# Side-chain replacements in a minibinder against a Mangrovibacter spore coat protein U/FanG domain-containing protein

Target sequence: MKVKNIAYACALAVISFANQADDNTSMHVTLQVMKSCSLSASDMDFSRHSSADTSEITASSELSITCTKGTPWKLTADSADQANGTFYLHPSSDMTDAANIAYKLYSDASKSEQITSTDGLESTGTGTLQNQTLYGVIEANALTSAVAGQYDDDVNLYLTY

Starting binder: SLEEEIKEIKRKIRILQKKFREAAKKMSKDGKVVYYMAIIGGVPKIEYDEEDVKNPEEFKKFAEDYLKEYQELKEKLRELEAQL

All structures and binding outcomes here are predictions, with no affinity measurements behind them.

## Step 1: K to A at position 10, Q to K at 17, Y to F at 36

The calculation disfavored this combination, so the starting binder remained the working design. In the binder's first helix, A10 largely gave up lysine's packing against target D81, while K17 gained a hydrogen bond to the backbone of target D154. On the first strand, F36 lacked the hydroxyl that had bonded to the backbone of target C37, and lost contact with L159. No single replacement could be blamed.

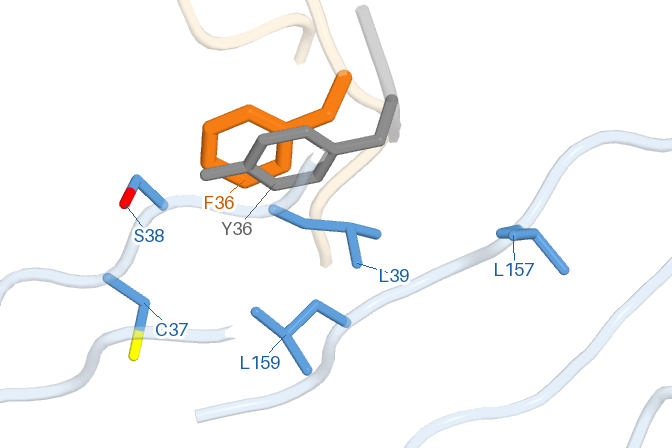
Y to F at 36 near target C37, S38, L39 and L159, with the old side chain gray, the new one orange and target residues blue. The close-ups each come from a single predicted structure, whose polar contacts are dashed; the description keeps to bonds found in a majority of the models.

## Step 2: Y to F at position 36, M to Q at 37

These first-strand replacements made the binder far less likely to bind, by the model, and were dropped. Methionine had packed against target N156 and Y158 and paired its backbone with L157 and L159; glutamine kept only the N156 contact. The pose shifted, moving F36 toward target S40 and A41 and switching binder I39's backbone pairing from Y161 to L157. The strand had apparently slipped out of register.

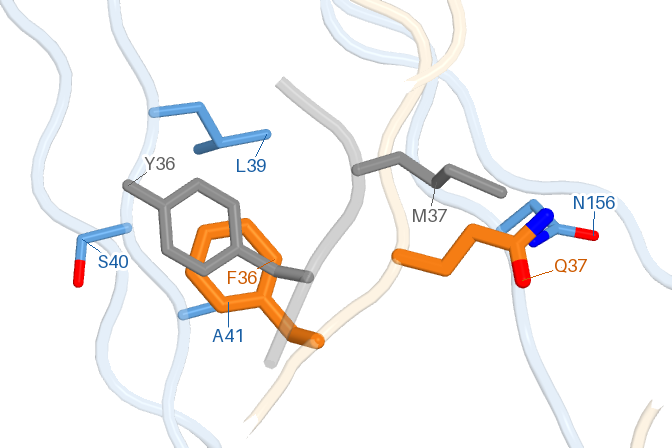
Y to F at 36 and M to Q at 37 near target L39, S40, A41 and N156, with the old binder overlaid on the new pose.

## Step 3: Y to L at position 70

This second-helix replacement was favored by the calculation and entered the working design. Tyrosine had hydrogen-bonded to target N156 and Y158, which leucine only grazed. Binder K74 now bonded to Y158 instead of the S79 backbone. The smaller side chain may have eased crowding, though the contacts did not clearly explain the gain.

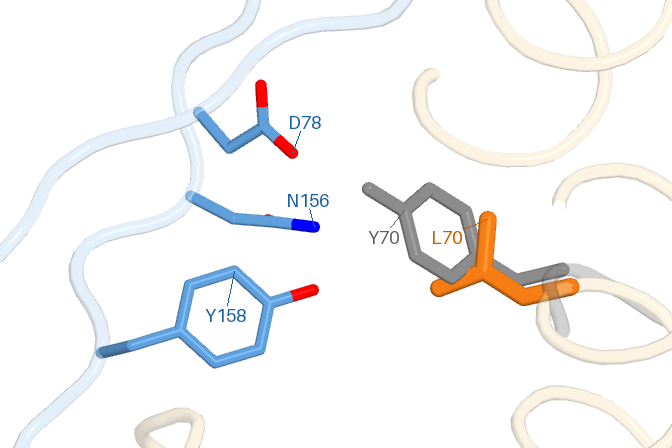
Y to L at 70, with target D78, N156 and Y158.

## Step 4: I to T at position 39, Y to T at 66, K to Y at 74

The calculation strongly disfavored this variant, and it was discarded. No reliable pose emerged. On the first strand, I39 had packed against target Y158 and T160. In the second helix, Y66 had brushed target N156 and K74 had formed a salt bridge with D78. Losing hydrophobic surface or the positive charge could each have mattered.

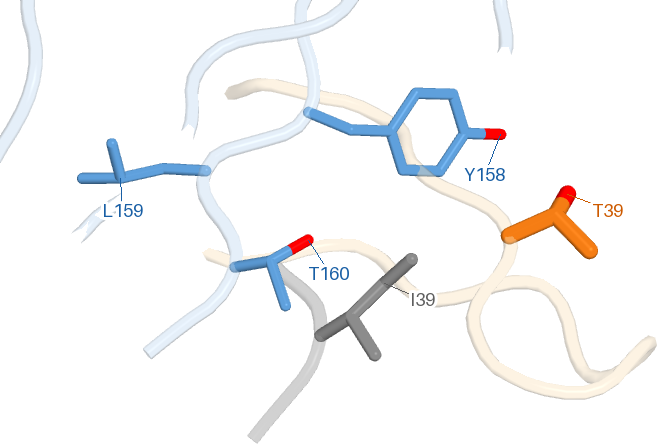
I to T at 39 near target Y158, L159 and T160, with the variant overlaid on the earlier design's pose.

## Step 5: K to R at position 18

With arginine in this first-helix position, the model rated binding more likely, and R18 was kept. Lysine had formed a salt bridge with target D152 alone; arginine also engaged D154. Its broad guanidinium group probably suited these neighboring carboxylates.

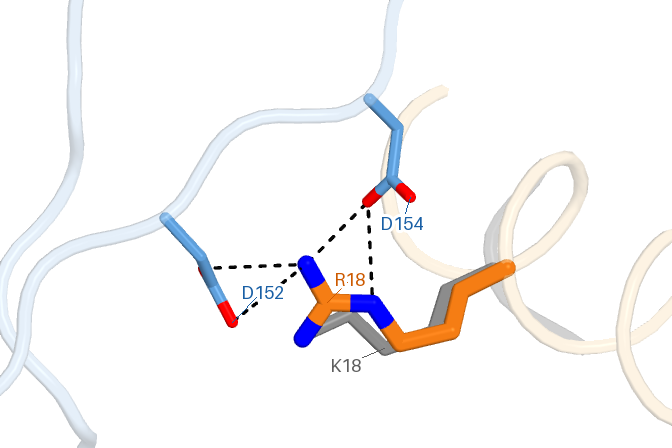
K to R at 18, with target D152 and D154.

## Step 6: K to Q at position 10, Y to F at 36, I to E at 40

This set was favored and became part of the working design. Helical Q10 packed against target A80 as well as D81. On the strand, F36 lost the hydrogen bond to target C37 but kept its packing on C37, S38, L39 and L159, and E40 lay against Y161 as isoleucine had. Since F36 had also appeared in disfavored variants, its own contribution stayed uncertain.

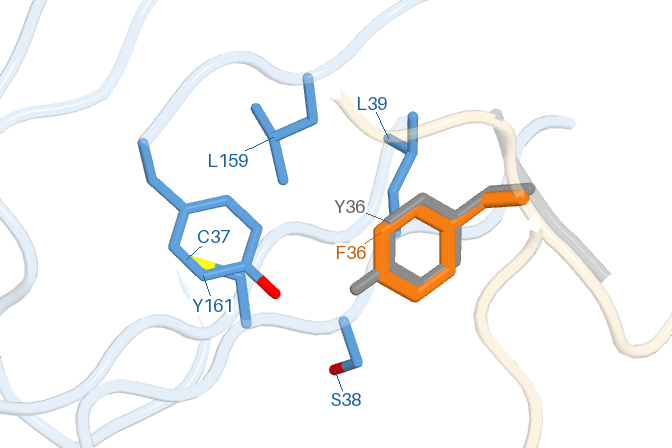
Y to F at 36, with target C37, S38, L39, L159 and Y161.

## Step 7: Q to V at position 17, F to K at 36

Predicted binding became much less likely, and neither replacement was retained. Helical V17 packed on target D154, which glutamine had only skimmed. On the strand, K36 kept target S38 and L39 but lost C37 and L159. A charged, flexible chain was plausibly a poor substitute for a ring on this largely hydrophobic patch.

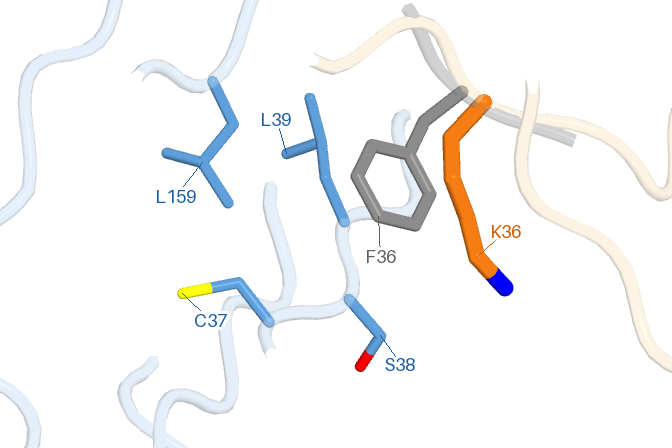
F to K at 36, with target C37, S38, L39 and L159.

## Step 8: M to P at position 37, E to K at 40

The calculation disfavored this first-strand pair, leaving the working design unchanged. P37 kept target Y158 and the backbone bond to L159 but lost N156, while K40 still packed on Y161. Binder I39 also lost its packing on target Y158. Proline, rigid and without a backbone NH, may have strained the strand, though the charge reversal could also have contributed.

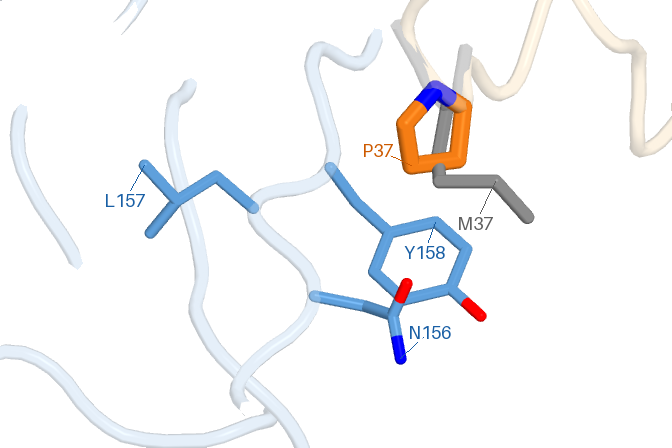
M to P at 37, with target N156, L157 and Y158.

## Step 9: Q to H at position 17, R to T at 18, K to H at 74

By the model, this variant with altered helices was less likely to bind, so it was set aside. H17 gained a hydrogen bond to target N156, and T18 made one to D154. However, R18's salt bridges to target D152 and D154 vanished, as did K74's to D78. Neutral hydrogen bonds apparently could not make up for those charge pairs.

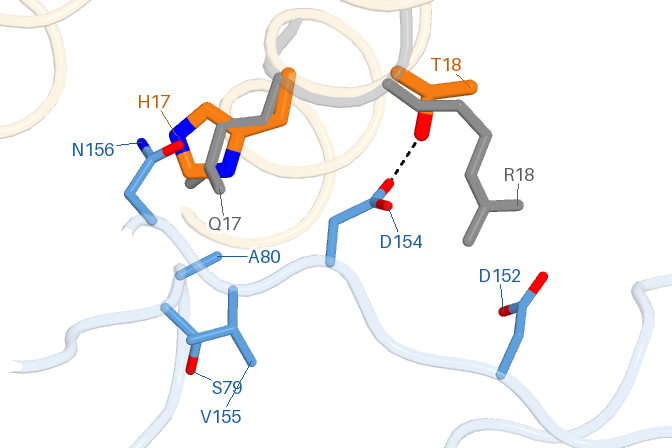
Q to H at 17 and R to T at 18, with target S79, A80, D152, D154, V155 and N156.

## Step 10: I to W at position 39

Tryptophan on this strand was disfavored, and isoleucine stayed. The ring still packed on target Y158 and T160, but binder positions 39 and 41 lost their backbone bonds to Y161, and E40 lost its packing there. The added bulk may have pried the strand's end away.

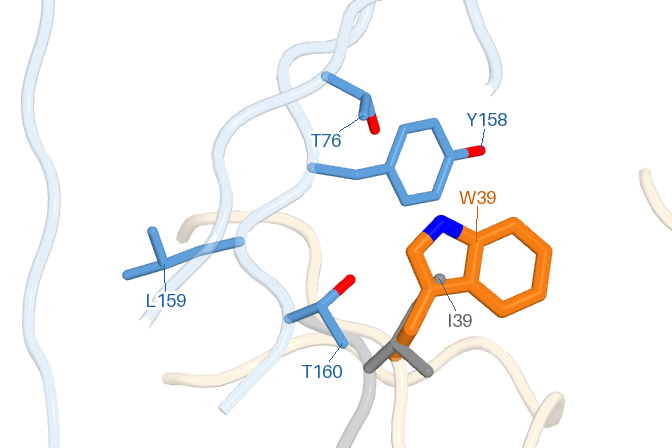
I to W at 39, with target T76, Y158, L159 and T160.

## Step 11: I to H at position 39

Histidine was disfavored by the calculation and not adopted. It preserved isoleucine's packing on target Y158 and T160 and its backbone pairing with L159 and Y161, so lost contacts offered no explanation. Taken with tryptophan, this suggested a preference for a compact, β-branched hydrophobic residue, a type well suited to strands.

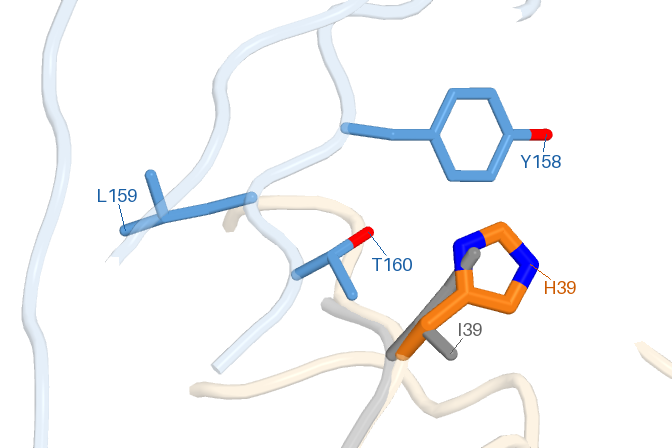
I to H at 39, with target Y158, L159 and T160.

## Step 12: A to M at position 38

The model found this first-strand variant less likely to bind, and alanine remained. Methionine packed on target Y161, which alanine had scarcely reached, but neighboring binder I39 lost its backbone bonds to L159 and Y161. Despite new polar contacts from the first helix, the larger side chain seemed to wedge the strands apart.

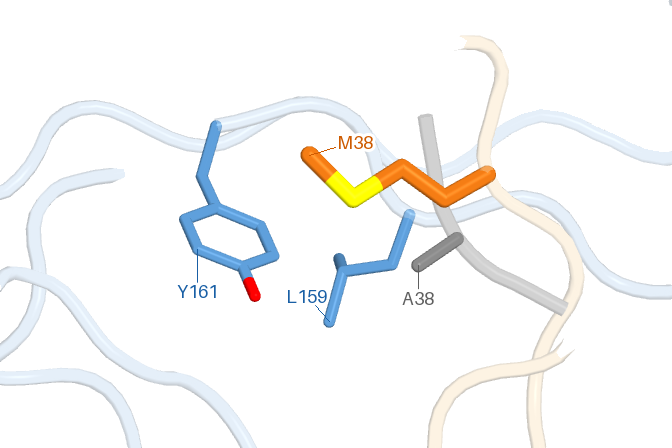
A to M at 38, with target L159 and Y161.

## Step 13: A to S at position 24, G to D at 41

The calculation favored this pair, and both were carried forward. Position 24, in the first helix, made no lasting target contact before or after. In the loop following the first strand, D41 kept glycine's backbone bond to target Y161 and added a salt bridge to K35. That bridge was the likelier cause, although it was never tested alone.

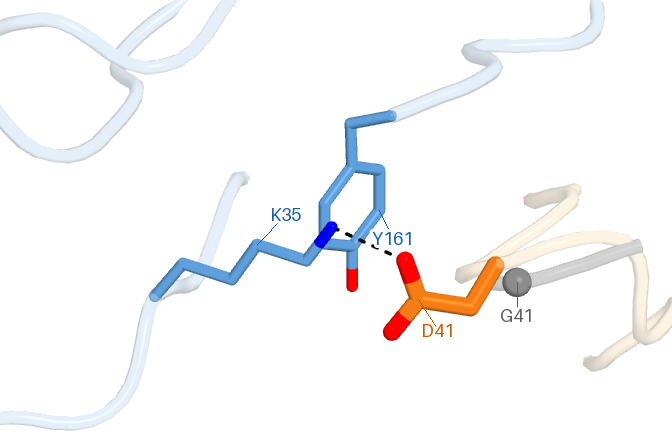
G to D at 41, with target K35 and Y161.

## Step 14: E to P at position 47, Y to F at 66

The predicted likelihood of binding was about the same, so the working design stood. On the second strand, proline remained as marginal to target Y161 as glutamate had been. Helical F66 lost tyrosine's hydrogen bond to target N156, while binder A38 gained packing on Y161. These changes were either minor or offset each other.

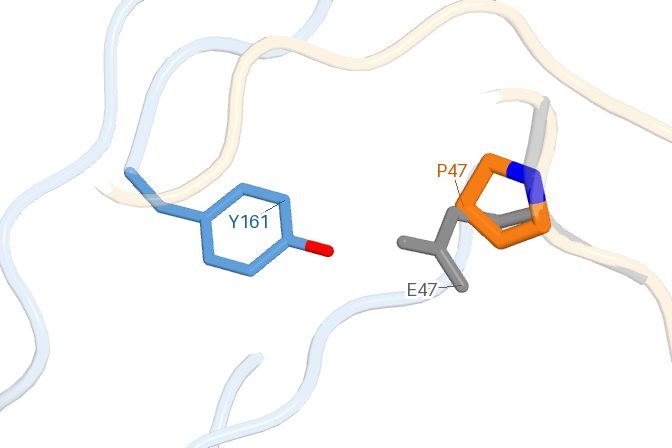
E to P at 47, with target Y161.

## Step 15: F to Y at position 36, M to P at 37, I to F at 46

This combination was heavily disfavored and was rejected. The model could not place the binder with confidence. Second-strand I46 had made no steady target contact, whereas F36 and M37 had rested on the target around L159 and Y158. Tyrosine at 36 had been accommodated before, so proline in the pairing strand, or a fold disturbed by F46, seemed more suspect.

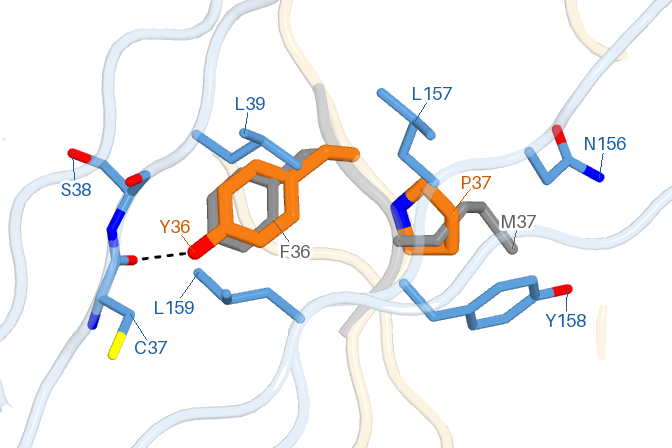
F to Y at 36 and M to P at 37, with target C37, S38, L39 and N156 through L159.

## The resulting design

The best design came from step 13 and carried Q10, R18, S24, F36, E40, D41 and L70. By the model, it was far more likely to bind than the starting binder, with a confidently predicted interface.

Final binder: SLEEEIKEIQRKIRILQRKFREASKKMSKDGKVVYFMAIEDGVPKIEYDEEDVKNPEEFKKFAEDYLKELQELKEKLRELEAQL

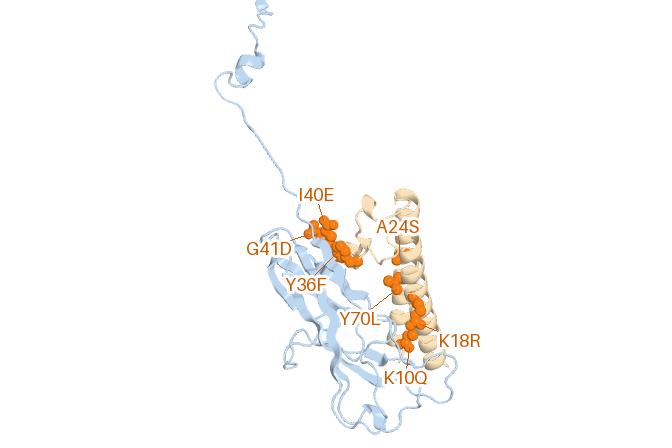
The final complex, with the target pale blue, the binder pale orange and side chains differing from the start as orange spheres.

## What the target wants from a binder

The predictions favored a binder strand paired through its backbone with target L159 and Y161. Along it, they favored an aromatic ring at 36 against target C37, L39 and L159, methionine at 37 against N156 and Y158, small alanine at 38, and isoleucine at 39 against Y158 and T160.

Around that strand, favored designs matched the target's charges: binder R18 with D152 and D154, K74 with D78, and D41 with K35. Leucine was preferred to tyrosine at 70.

The calculations argued against methionine at 38 and tryptophan or histidine at 39. Less certainly, because other replacements accompanied them, they also argued against lysine at 36, proline or glutamine at 37, and removing the positive charges at 18 and 74.